# Changing a nanobody against CheD

The target is the probable chemoreceptor glutamine deamidase CheD from Paracoccaceae.

Target sequence: MAPRRGWPEGLSTQTIAVIRGEFHVSDDPEIVLSTVLGSCVSVCLYDLDRRIGGMNHYLLADASEGEAASLKYGANAMELLINNLLKRGATRARLQAKVFGGSRMNGRFADIGPRNAEFALRYLAAEDFPVVARDLGGAEARRVNFHPATGKARVVHVGGTVEPAIAAPPPPRPSTRPAASAGVTLF

Starting nanobody, numbered sequentially along the chain: QVQLQESGGGLVQPGGSLRLSCAASGFTFLDAGMGWFRQAPGKEREFVAASFAIFGRTNYADSVKGRFTISTDNAKNTVYLQMNSLNSGDTAVYYCAAARKPRRGLTSTTDPDYWGQGTQVTVSS

This is the structural model for those sequences.
Amino acid sequence: MAPRRGWPEGLSTQTIAVIRGEFHVSDDPEIVLSTVLGSCVSVCLYDLDRRIGGMNHYLLADASEGEAASLKYGANAMELLINNLLKRGATRARLQAKVFGGSRMNGRFADIGPRNAEFALRYLAAEDFPVVARDLGGAEARRVNFHPATGKARVVHVGGTVEPAIAAPPPPRPSTRPAASAGVTLF
Amino acid sequence: QVQLQESGGGLVQPGGSLRLSCAASGFTFLDAGMGWFRQAPGKEREFVAASFAIFGRTNYADSVKGRFTISTDNAKNTVYLQMNSLNSGDTAVYYCAAARKPRRGLTSTTDPDYWGQGTQVTVSS
């Protein structure tokens, strides 16, 4: 669902969906990044002075793929987000984080959500990025809307219901999210 | 109390292989940088290999790249060094080392917070 009147209040905004395996970085105050999370985790990083931020959406590999492979997938998701922020003028010392998701599923995959959340927290601590807000765990899916230019986030817990906004296709513009994000190899 | 205990050293012929192990106790291995240094007689201790599990990264000294492989078992808090194609230049005491802040790196002898006792590797020529 697109933001109603803007973000912050009173601004007209465009919503860009960030789905599993993607990330997006923006300094455009009219952009809101949106994602829906079950067991997956989203890390939102931002630099308030540069007025830029980004969001990823990741899921570690399940236990059957091995711990080393899971750590590598998670580290890559973080590196892509961080490197793209730095390339666009963010400074490591100013990056702050907000972390969402990691719901516990029933059944044999019950610890995947908590493991995703733990990875995010440990990775961010190892990078010395402060986590200034979090909404992790529990049993419900969440919709997260993040305003990258200000670092503000809004979270709605959904009782297993996914609103159409997360299912909506990405904006029709030639999205630089995947391609521009893949351009991290330009460092 | 943090302790690092190496094992697996010994005598080996040139071209042979050895696998070193280092068991860690007293801290959580995943959040640390773990690595290996070595010291030949009469020389300064030098970096060999490092693993940063949380970052998914490994580093090697140029002299061992392609011959040595560092790996970890996080459940056992153990780091391994598989050494292949050994030559006389590899004869040294090998030390396990740990750094609590992996972002700082683990390539200088001043980077580790903890050291093991060392294990002798001798490559007979």

All structures and binding effects here come from computation, not measurement.

## L30N, D31N and R57G

Binder L30 rests against target L71 and R122, while binder D31 and R57 form salt bridges with target R122 and E79. What's the likely effect of these changes?

Likely a loss in binding, with no reliable pose. Giving up a hydrophobic contact and both charge pairs probably costs too much. The starting design remains the running best.

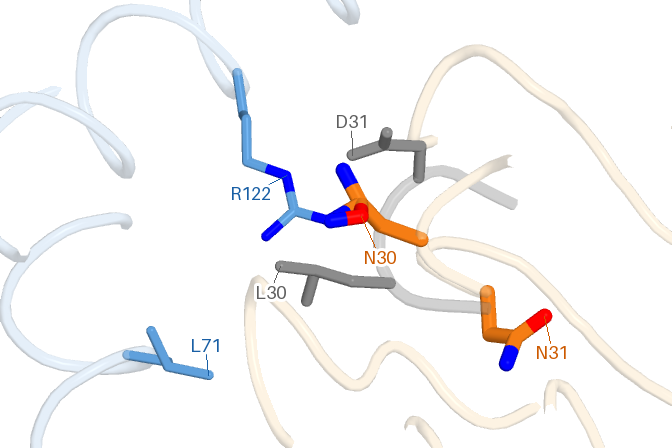
L30N and D31N near target L71 and R122, with old side chains gray, new ones orange and target residues blue. Throughout, dashed lines are the polar contacts of just the one model drawn; the discussion ignores those that don't recur across predictions.

## I54V, G56V and R103P

Binder I54 meets target F119, R122 and Y123, G56 grazes target A75, and R103 pairs with target E127 near the positive R92. How does binding shift, if at all?

The prediction shifts downward, and the pose is uncertain. Valine may underfill the aromatic patch, and proline cannot form a salt bridge.

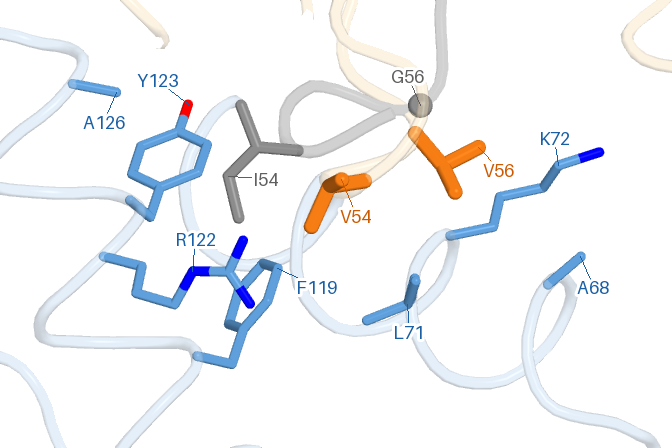
I54V and G56V near target L71, F119, R122 and Y123.

## D31G, A53N and G56R

Binder D31 pairs with target R122, while A53 and G56 brush target L71 and A75. What happens if we go with these changes?

Predicted binding gets weaker, without a dependable pose. A salt bridge goes, and polar groups may sit poorly beside that nonpolar surface.

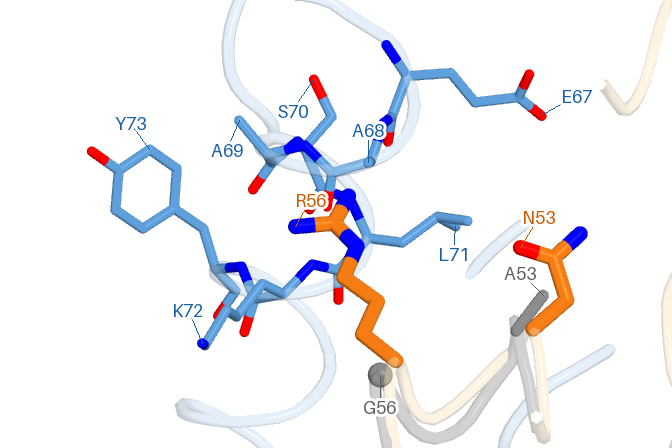
G56R and A53N, laid onto the earlier pose, near target A68, L71 and K72.

## T28N, F55K and R103S

Binder T28 skims target R122, F55 lies against target Y123, A126 and E127, and R103 pairs with E127. What's the likely effect?

Likely a loss, with no trustworthy placement. Lysine may be a poor substitute for a ring on this partly hydrophobic patch.

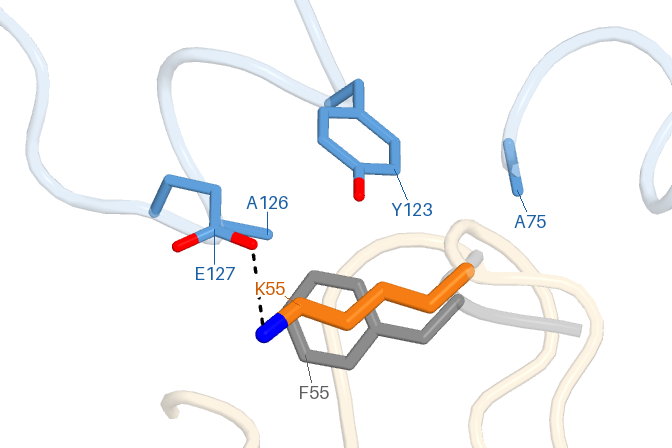
F55K near target Y123, A126 and E127.

## T28L, D31H and R103L

Binder T28 grazes target R122, while D31 and R103 bridge to target R122 and E127. Can you tell me how binding shifts?

It is predicted to shift downward, and the model settles on no convincing pose. Losing both salt bridges is a plausible cause.

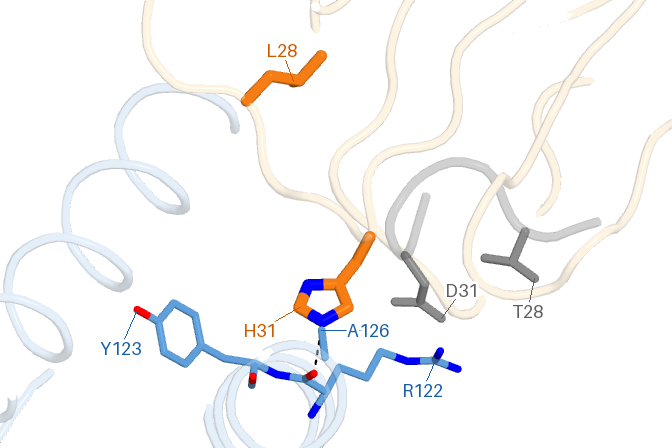
D31H and T28L near target R122, Y123 and A126.

## L30Y, P102D and R103K

Binder L30 touches target L71 and R122, P102 touches target A126, and R103 pairs with target E127. What happens to binding?

It gets weaker in the model, and the pose is unreliable. Tyrosine may crowd the site, or target E127 may repel the aspartate.

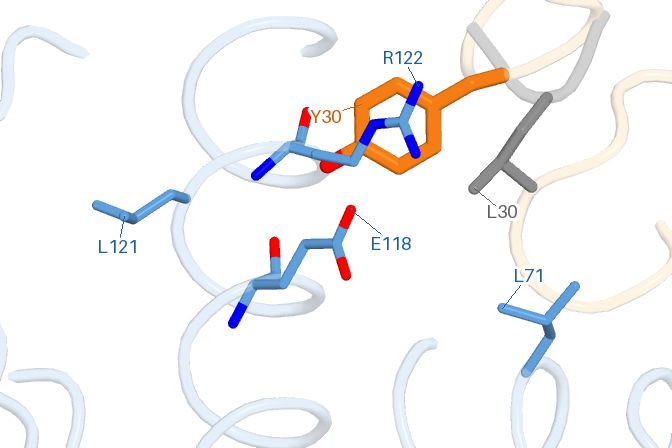
L30Y, laid onto the earlier pose, near target L71, E118, L121 and R122.

## F55L, G56F and K101R

Binder F55 covers target Y123, A126 and E127, G56 brushes target A75, and K101 has no lasting contact. What's the likely effect?

Likely a gain, and this variant becomes the running best. L55 keeps the same partners, R101 stays free, and F56 lies across target L71, K72 and A75, plausibly burying surface that glycine leaves open.

Binder R57 trades target E79 for E127, nearing R92. Binder R103 reaches target D128, and I54 loses target Y123.

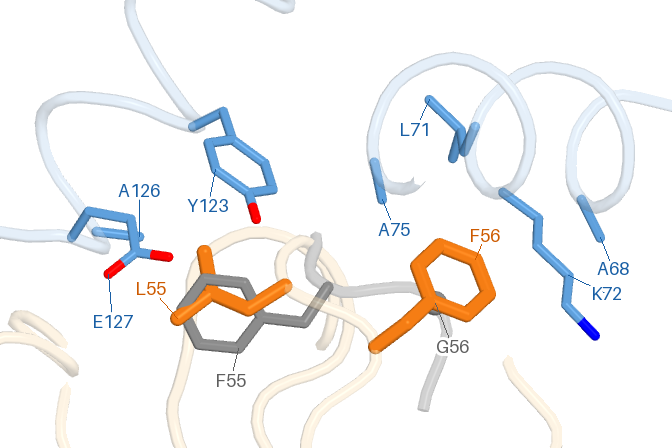
F55L and G56F near target L71, K72, A75, Y123, A126 and E127.

## D31H, L55I, F56H and R57N

Binder D31 and R57 bridge to target R122 and E127. L55 meets target Y123, A126 and E127, and F56 meets target L71, K72 and A75. How does binding shift?

The prediction drops sharply, with no credible pose. Removing two salt bridges while making position 56 more polar probably undermines the interface.

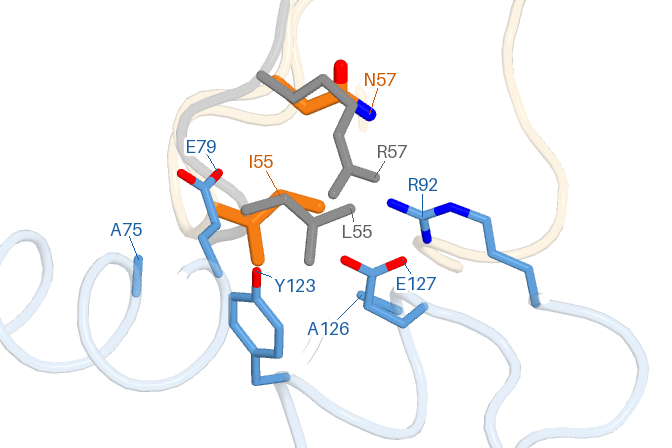
L55I and R57N, laid onto the earlier pose, near target E79, R92, Y123 and E127.

## F29I, A53L and R103A

Binder F29 and A53 have no stable contacts, while R103 pairs with target D128. What happens if we make these changes?

Predicted binding improves greatly, and all three carry forward. L53 reaches target L71, while I29 and A103 make no steady contact. Binder R57 regains target E79 and N74 hydrogen-bonds to target E67, though F56 loses target A75. Extra hydrophobic burial may help, but no change is tested alone.

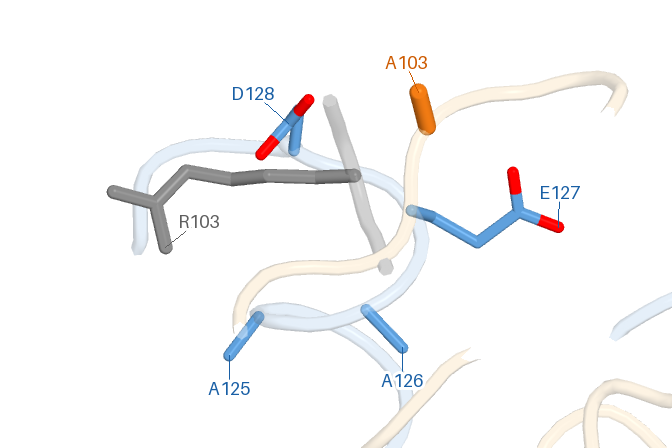
R103A near target A126, E127 and D128.

## T28V, L30F, L53M and L55I

Binder T28 skims target R122, L30 touches target L71 and R122, L53 touches L71, and L55 meets target Y123, A126 and E127. What's the likely effect?

Likely a large loss, with the pose in doubt. The replacements are all hydrophobic, which suggests that shape matters too.

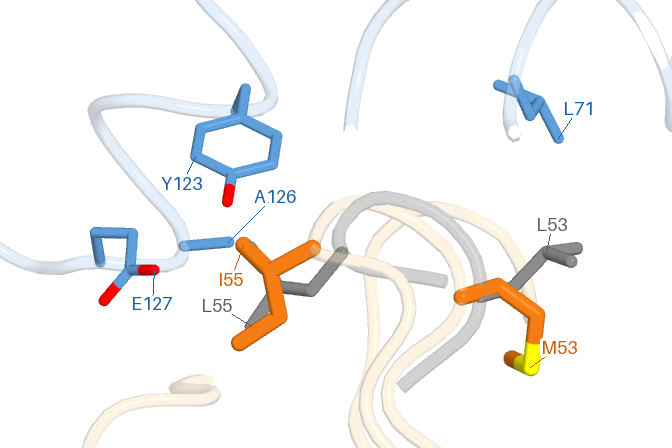
L55I and L53M, laid onto the earlier pose, near target L71, Y123, A126 and E127.

## L30N, R57F and P102R

Binder L30 meets target L71 and R122, R57 bridges to target E79 and E127, and P102 touches target A126. Which way does binding shift, if at all?

Steeply downward, by prediction. N30 only grazes target R122, F57 finds no steady partner, and binder N74 loses its hydrogen bond. R102 pairs with target E127, near R92, and forms a backbone hydrogen bond with A126. Binder F52 and R101 reach target A126 and D128, but these gains apparently cannot cover the losses.

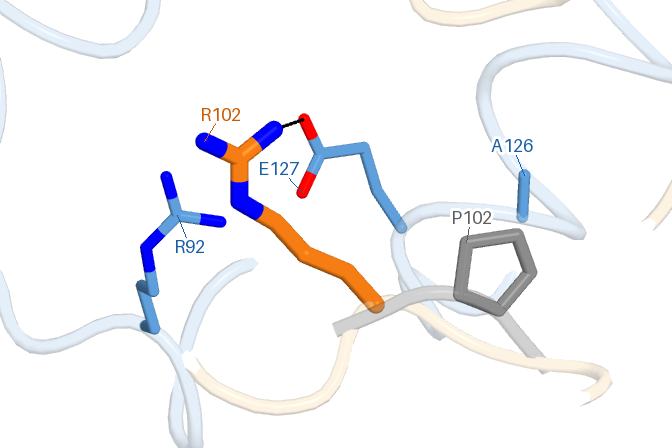
P102R near target R92, A126 and E127, with the old binder laid onto the new pose.

## F52I, T110S, D111N and P112M

None of these binder residues touches the target consistently. What happens to binding if we change them?

It improves in the model, and the variant becomes the running best. The new residues make no steady contacts either, so contacts don't explain the gain.

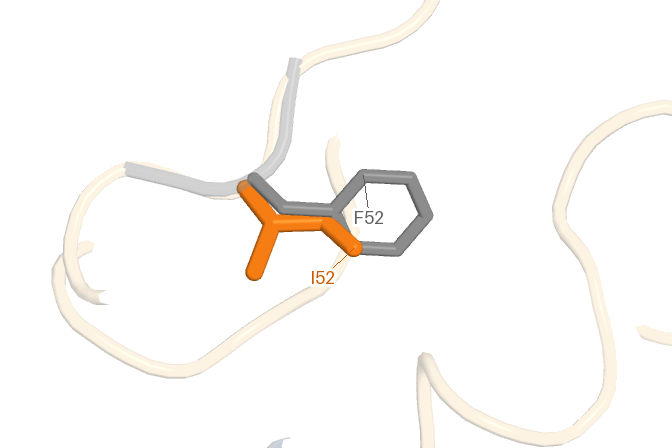
F52I, with no target residue close enough to draw.

## L30V, L55F and F56V

Binder L30 touches target L71 and R122, L55 meets target Y123, A126 and E127, and F56 meets target L71 and K72. What's the likely effect?

Likely a large loss. F55 keeps the same partners and V56 adds target A75, but V30 only brushes R122. Binder L53 loses target L71, and R57 loses target E127. Poorer coverage of L71 may be responsible.

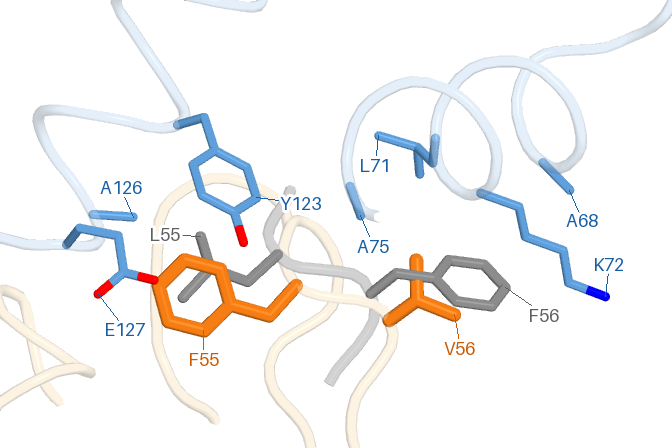
L55F and F56V near target L71, K72, A75, Y123, A126 and E127.

## L55F, F56G and R101K

Binder L55 meets target Y123, A126 and E127, F56 covers target L71 and K72, and R101 now pairs with target D128. How does binding shift with the original residues restored?

The prediction shifts downward. F55 holds its contacts, but G56 only skims target K72 and A75, K101 grazes D128, and binder R57 loses target E127. Less burial and fewer charge pairs probably both contribute.

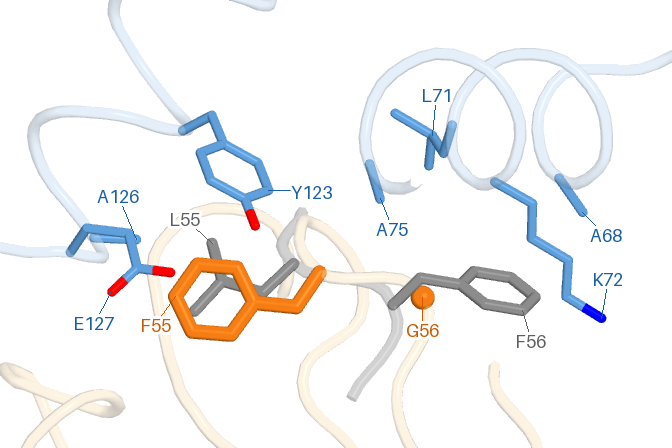
L55F and F56G near target L71, K72, A75, Y123, A126 and E127.

## I54L, F56V and A103L

Binder I54 meets target F119, R122 and Y123, F56 covers target L71 and K72, and A103 now touches target E127 and D128. What happens to binding?

It is predicted to get much weaker, with no reliable pose. Valine removes the ring at 56, and the leucines may fit their sites poorly.

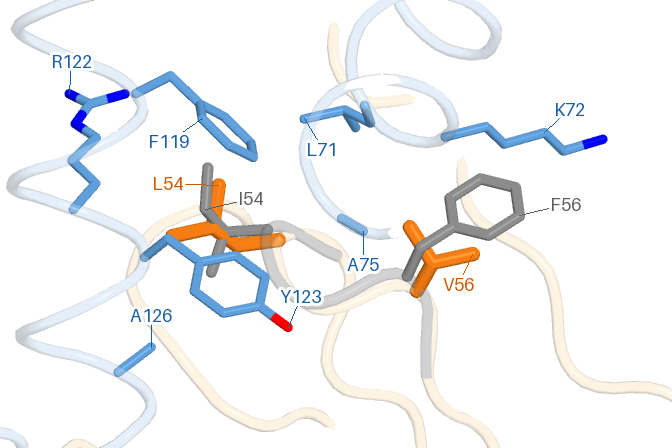
I54L and F56V near target L71, K72, F119, R122 and Y123.

## I52T, F56W and T109V

Binder F56 lies against target L71 and K72, while I52 and T109 have no lasting contacts. What's the likely effect?

Likely a gain, and all three changes are kept. T52 and V109 make no steady contact, while W56 retains both partners and adds target A68. Its larger ring plausibly covers more of the helix, though the other changes may contribute.

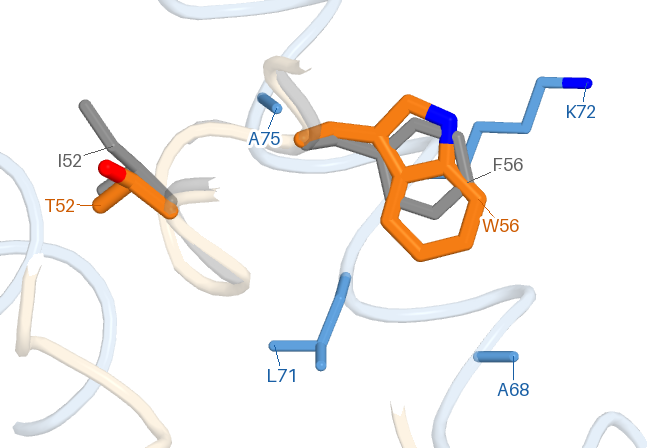
F56W and I52T, with target A68, L71, K72 and A75.

## Which design comes out best?

That last variant does, with a confident modelled interface and far better predicted binding than the start.

Its sequence: QVQLQESGGGLVQPGGSLRLSCAASGFTILDAGMGWFRQAPGKEREFVAASTLILWRTNYADSVKGRFTISTDNAKNTVYLQMNSLNSGDTAVYYCAAARRPARGLTSVSNMDYWGQGTQVTVSS

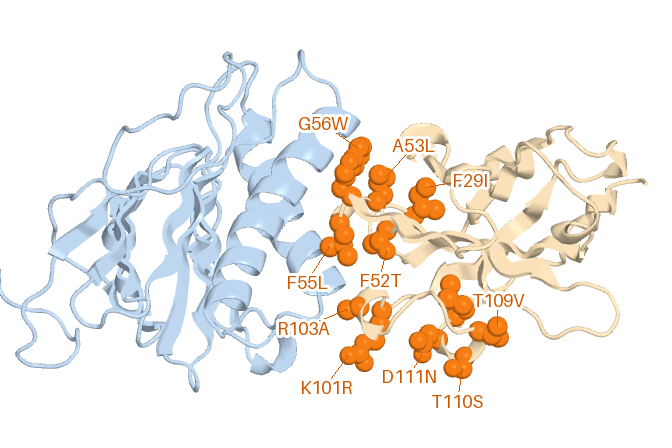
The final complex, with the target pale blue, the binder pale orange and changed side chains as orange spheres.

## What does this target want from a binder?

The predictions favor hydrophobic coverage of two helical patches. Binder L30, L53 and a large aromatic at 56, such as tryptophan, surround target L71. Binder I54, L55 and P102 cover the patch running from target F119 to E127.

They also favor complementary charges: binder D31 against target R122, R57 against target E79 and E127, and R101 against target D128. Binder N74 hydrogen-bonds to target E67, and the small A103 forms a backbone hydrogen bond with target A126.

The predictions argue against replacing binder L30, D31, I54, R57 or P102, putting isoleucine or lysine at 55, or shrinking the ring at 56. Every variant combines several changes, so these preferences are inferences.